A leucine on one strand of the target, with aromatic side chains and lysines nearby, marked the site for this 67-residue minibinder. The target was a Myroides protein annotated as polyketide cyclase / dehydrase and lipid transport. All structures and binding outcomes here are predictions, with no experimental measurements behind them.

Target sequence: MKIETRITIQATKKQIWDVLMDFQEYPNWNPFISHIEGQAVIGMPLFIQLPTMSFKPIVFSNRKERYFSWKGKLLCKGIFDGHHCFTIKQINEGQCEFYHCEEFSGILVPFLKKKLQTETLAGFIAMNKALKEQVEKVHL

Starting binder: DDDTDWILSPRARAALLSALASLRLLDRVDRRGDGPDNRRARRFLRRVLRRSIRIFEAYLFGDDPPQ

That leucine, L74, met binder residues W6, L16 and F56. The binder's opening loop paired its backbone with target S54, K56 and K73, while its two helices covered a hydrophobic surface that included F111. This binder was the first working design.

## Round 1: positions 13 and 60

Predicted affinity after R to V at position 13 and L to S at position 60 stood far below that of the working design. Binder R13 had only grazed target L75, whereas L60 had rested on target L112 and made a backbone hydrogen bond to T52. The variant could not be placed reliably, and neither mutation could be blamed alone.

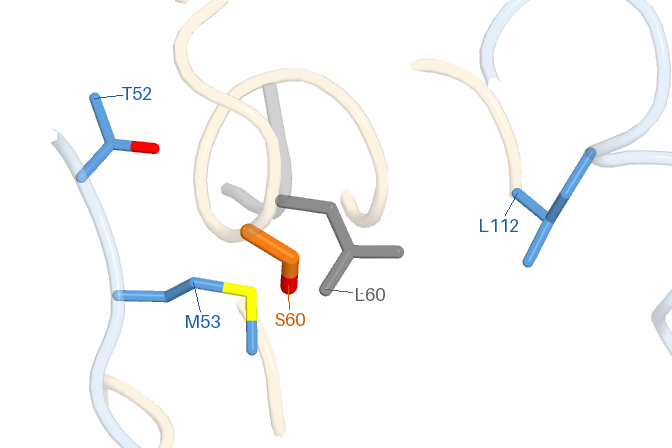
L to S at position 60 near target T52, M53 and L112, with the old side chain gray, the new one orange and target residues blue. Dashes in these pictures mark polar contacts in a single prediction; the discussion ignores those that don't recur across predictions.

## Round 2: positions 49 and 61

Once L to F at position 49 and F to N at position 61 were introduced, the modelled interaction weakened sharply. In the binder's second helix, L49 had touched target F111, and F61 had lain against target K115 and E119. Losing that ring or crowding F111 may have hurt, but no dependable pose emerged to settle it.

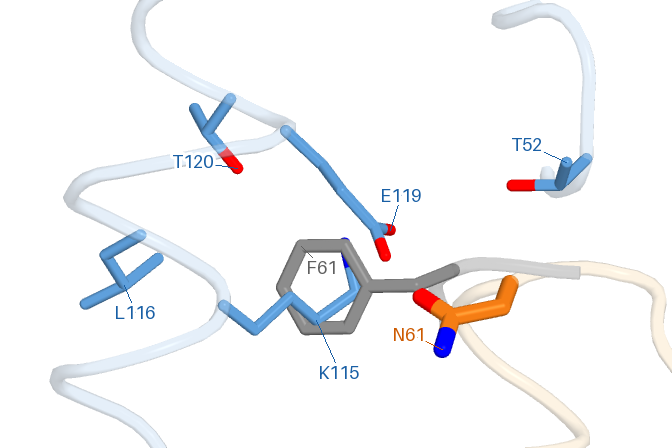
F to N at position 61, with target K115, L116 and E119.

## Round 3: positions 16 and 23

Upon mutation of L to M at position 16 and L to K at position 23, the complex was predicted to form less readily. In the first helix, M16 kept target L74 but lost L75, while binder K23 still met target I107 and F111. A charge on that oily patch was one plausible cost.

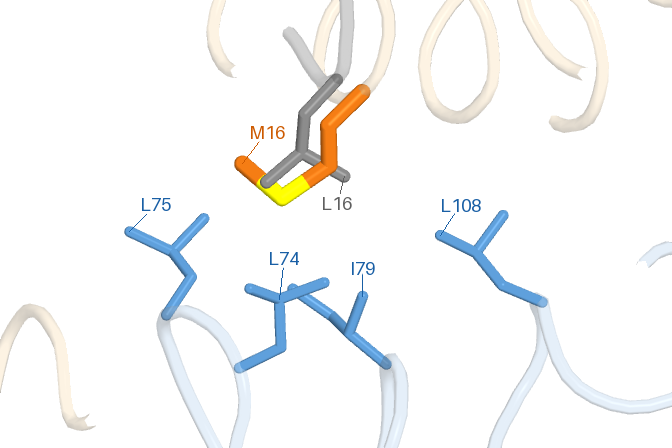
L to M at position 16, with target L74, L75, I79 and L108.

## Round 4: positions 23 and 53

The binder with L to E at position 23 and I to L at position 53 underperformed the working design in predicted binding. Position 53 stayed on target F111, but binder E23 let go of target I107 and F111, and binder L49 also lost F111. Charge at position 23 was again a suspect, though not tested alone.

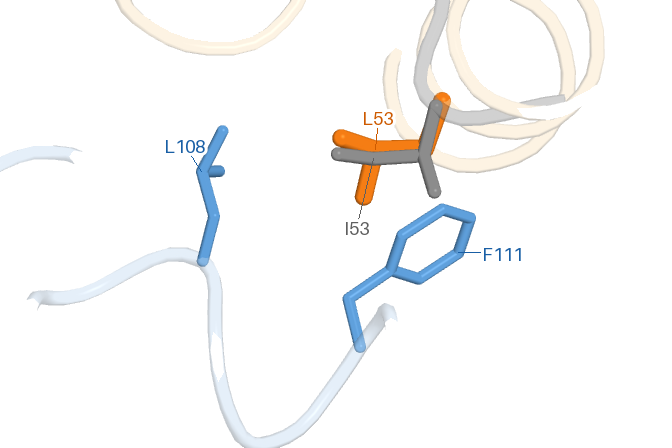
I to L at position 53, with target L108 and F111.

## Round 5: position 57

Of the working design and the variant with E to Q at position 57, neither was clearly the better predicted binder. The glutamine kept target L112 and exchanged contact with K115 for a hydrogen bond to the F111 backbone. Gains and losses, including binder T4 releasing target L75, seemed to cancel, and the mutation was not kept.

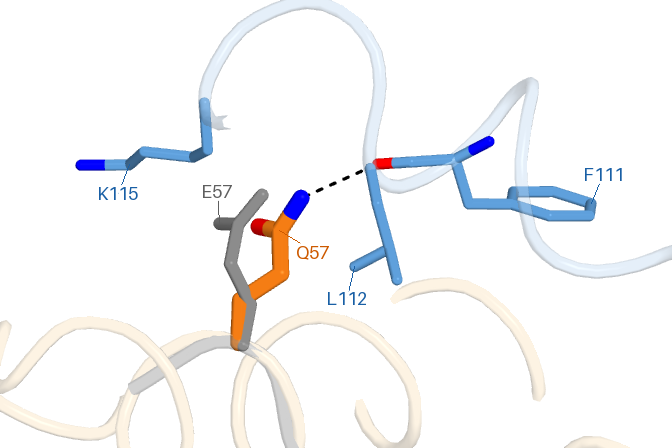
E to Q at position 57, with target F111, L112 and K115.

## Round 6: position 16

Next to the working design, the variant with L to Q at position 16 was predicted to bind far worse. The leucine had nestled against target L74 and L75, and glutamine gave no convincing bound arrangement. A polar amide probably fitted badly beside side chains that offered it no hydrogen bonds.

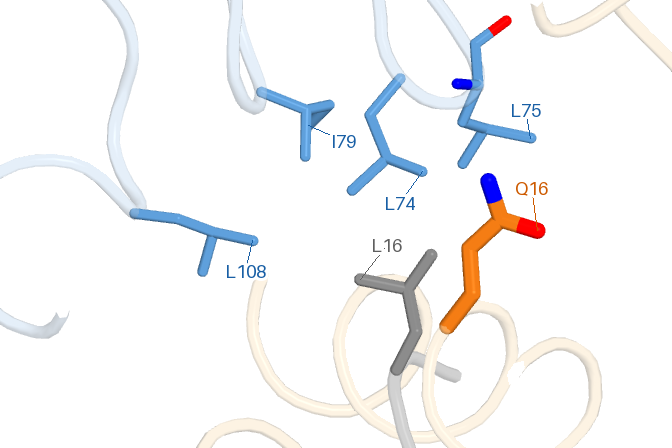
L to Q at position 16, with target L74, L75, I79 and L108.

## Round 7: positions 60 and 63

Computed affinity after L to S at position 60 and D to W at position 63 stood below that of the working design. The small, polar serine lost target L112 and the backbone hydrogen bond to T52. In the binder's tail, W63 lay against target K115 and E119, easing a like-charge approach to E119 but giving up the K115 salt bridge. Either mutation could have been responsible.

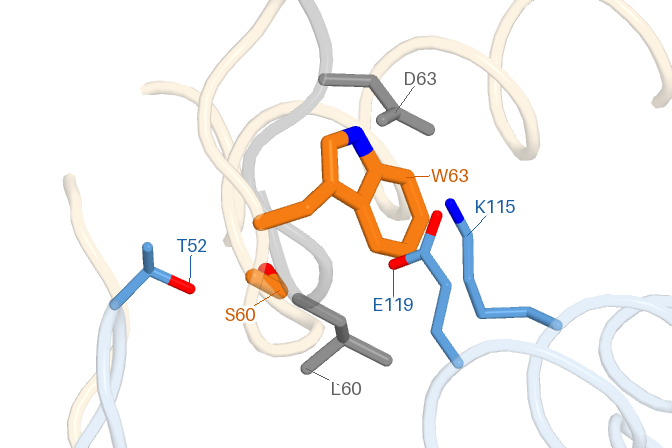
D to W at position 63 and L to S at position 60, with target T52, K115 and E119 and the old binder laid onto the new pose.

## Round 8: position 53

Once I to M at position 53 was introduced, the predicted interaction persisted essentially unaltered. The longer side chain reached from the second helix to target L108 and L112 as well as F111. Its flexibility may have offset the wider contact, and isoleucine stayed.

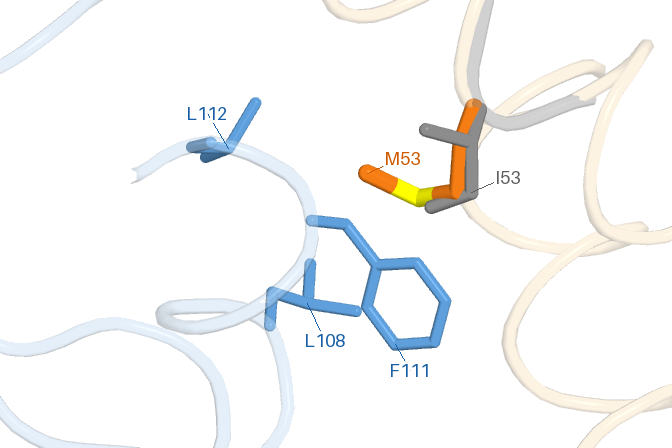
I to M at position 53, with target L108, F111 and L112.

## Round 9: position 6

Upon mutation of W to Y at position 6, the modelled complex formed more readily. This loop residue retained target M53, F55, L74 and F80 and added K73. Elsewhere, binder L8 gained target L74 and binder F61 gained target L116. The smaller ring perhaps let the binder settle better while still suiting the hydrophobic cluster. Y6 entered the working design.

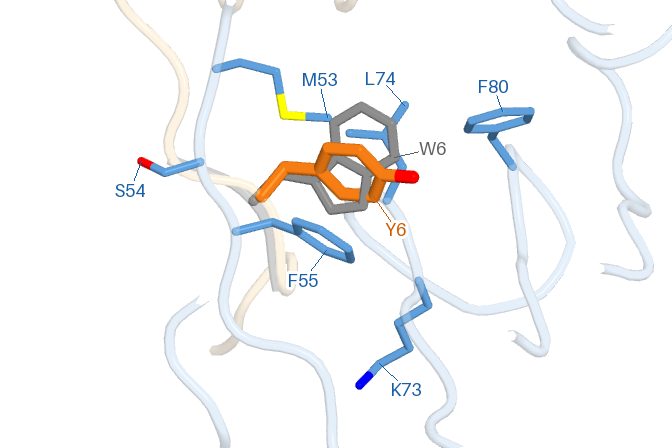
W to Y at position 6, with target M53, F55, K73, L74 and F80.

## Round 10: position 16

The binder with L to A at position 16 was predicted to outbind the working design. Alanine only brushed target L74 and L75, where leucine had packed, but binder T4 gained a backbone pairing with L75, and binder F56 and L60 reached target L112 and F80, respectively. Unlike glutamine, alanine stayed nonpolar, and it may have allowed a slightly different seating. A16 was carried forward.

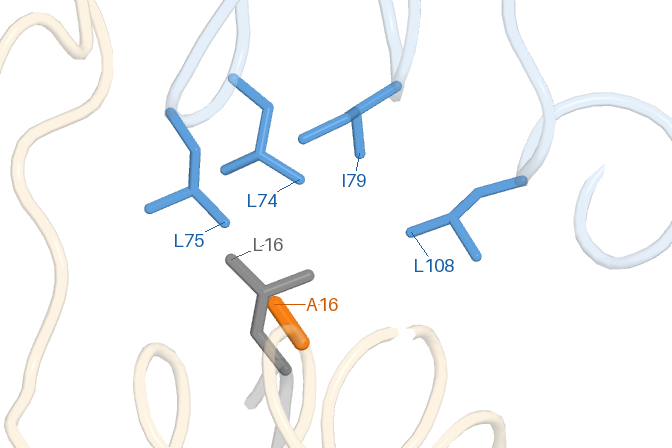
L to A at position 16, with target L74, L75, I79 and L108.

## Round 11: position 7

Of the working design and the variant with I to H at position 7, the better predicted binder was the working design. Isoleucine had touched target F47, S54, F55 and K56, whereas histidine held only S54, backbone hydrogen bond included. Binder D3 and T4 also lost polar links to the target. The more polar ring appeared to fit this surface poorly.

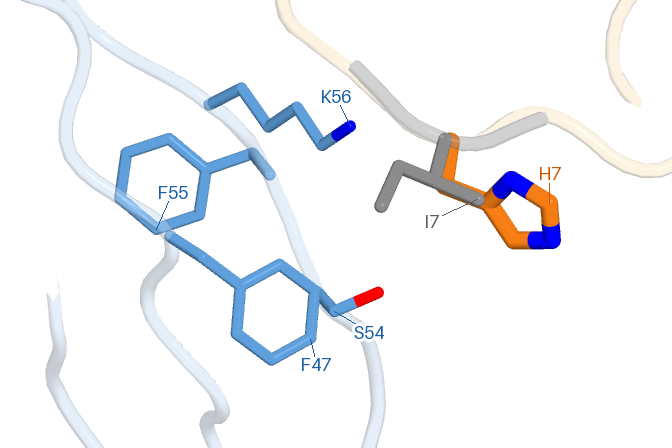
I to H at position 7, with target F47, S54, F55 and K56.

## Round 12: position 49

Next to the working design, the variant with L to H at position 49 was expected to bind about equally well. Histidine leaned on target F111 as leucine had, and binder A19 picked up target L108. Position 49 seemed to tolerate some polarity, but leucine was retained.

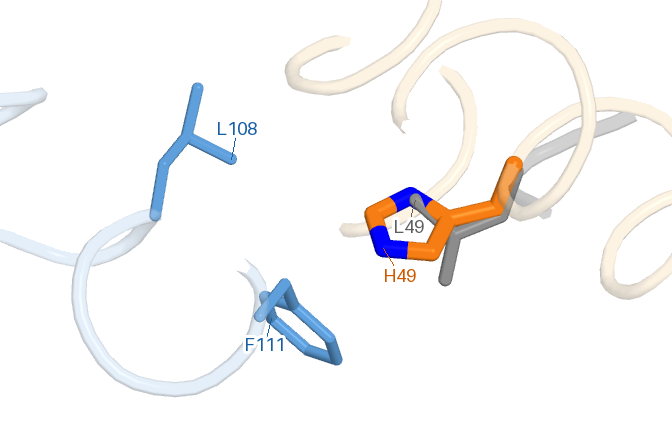
L to H at position 49, with target L108 and F111.

## Round 13: position 8

Predicted affinity after L to G at position 8 fell below that of the working design. Removing the side chain ended its contact with target L74, and binder D3 and T4 lost polar links to the target. Glycine probably loosened the loop as well.

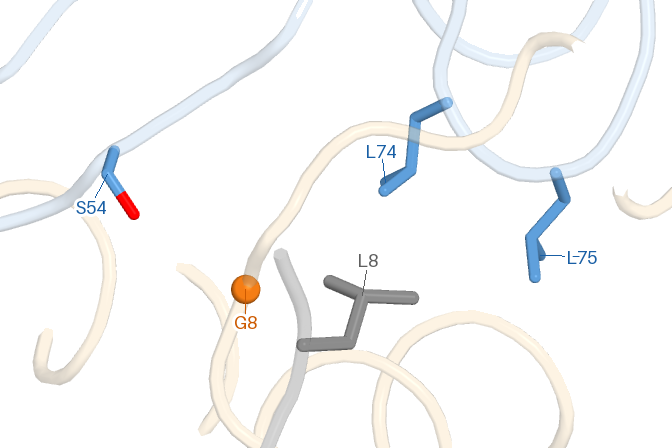
L to G at position 8, with target S54, L74 and L75.

## Round 14: position 5

Once D to E at position 5 was introduced, the computed interaction weakened greatly. Glutamate preserved the backbone pairing with target K56 and K73, shifted its packing from P57 to K56, and formed a salt bridge with K73. Binder D3 lost its own bridge to that lysine, and T4 its backbone pairing with target L75. These exchanges did not explain so large a drop.

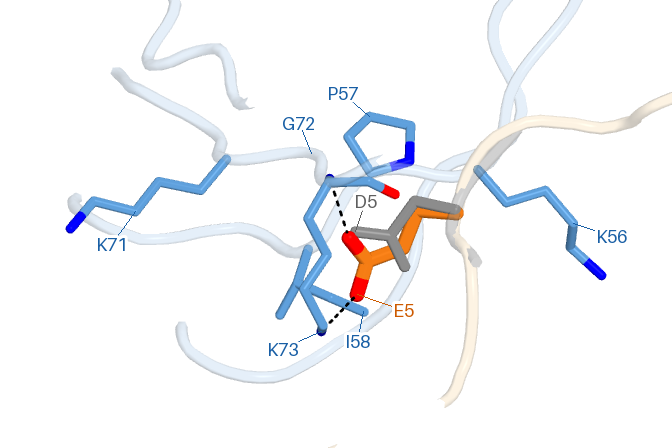
D to E at position 5, with target K56, P57, G72 and K73.

## Round 15: positions 5 and 16

Upon mutation of D to S at position 5 and A to I at position 16, the complex was predicted to form more readily. Serine lost target P57 but stayed paired with K56 and K73. Isoleucine restored packing against target L74, and binder L20 and F56 gained target L108.

Binder I7 lost its backbone pairing with target S54, and the D3 and T4 losses of round 14 recurred, suggesting those links were dispensable. Neither mutation could take sole credit, and both joined the working design.

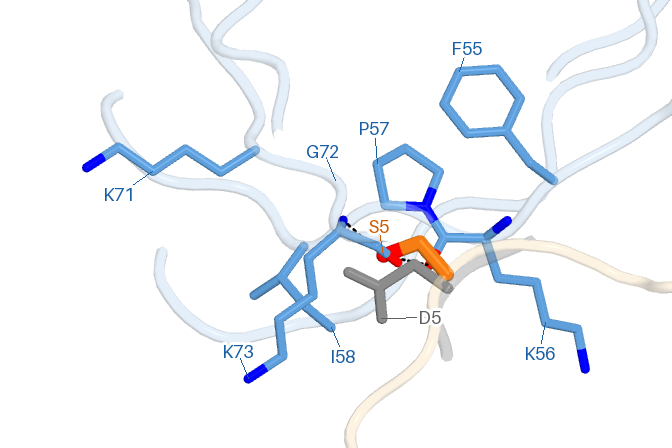
D to S at position 5, with target K56, P57, G72 and K73.

## Round 16: position 60

The binder with L to M at position 60 roughly matched the working design in predicted affinity. Methionine lost target L112 but kept F80 and the backbone hydrogen bond to T52. Another sizeable nonpolar side chain apparently sufficed, and leucine remained.

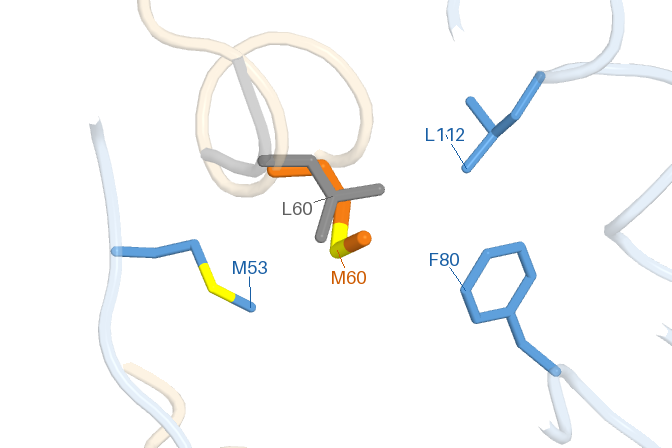
L to M at position 60, with target M53, F80 and L112.

## What this target wants

The best design came from round 15 and was predicted to bind far better than the start, with a confidently modelled interface. It carried D to S at position 5, W to Y at position 6 and L to I at position 16.

Final binder: DDDTSYILSPRARAAILSALASLRLLDRVDRRGDGPDNRRARRFLRRVLRRSIRIFEAYLFGDDPPQ

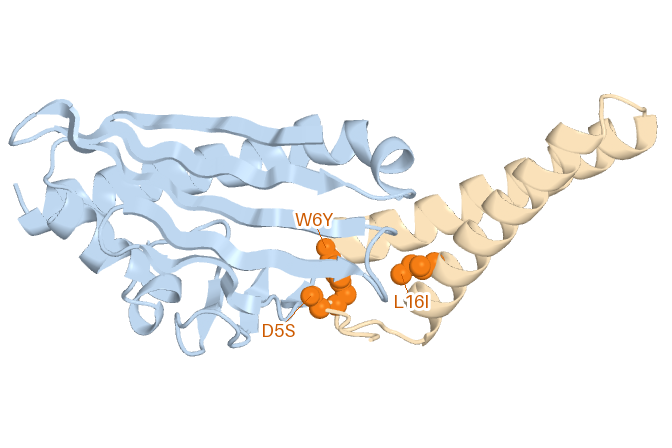
The whole final complex, with the target pale blue, the binder pale orange and side chains that differ from the start as orange spheres.

The predictions favored an opening loop paired with the target backbone through a short residue at position 5, followed by tyrosine at 6 against target L74 and F80, and aliphatic side chains at 7 and 8. In the helices, they favored alanine or isoleucine at 16, the latter tested only alongside S5. Hydrophobic residues at 20, 23, 53, 56, 60 and 61 carried much of the remaining interface, while 49, 53, 57 and 60 each tolerated a substitution.

The predictions argued against glutamate at 5, histidine at 7, glycine at 8 and glutamine at 16. Less certainly, since they appeared only in paired mutations, charge at 23 and small polar residues at 60 or 61 also looked best avoided.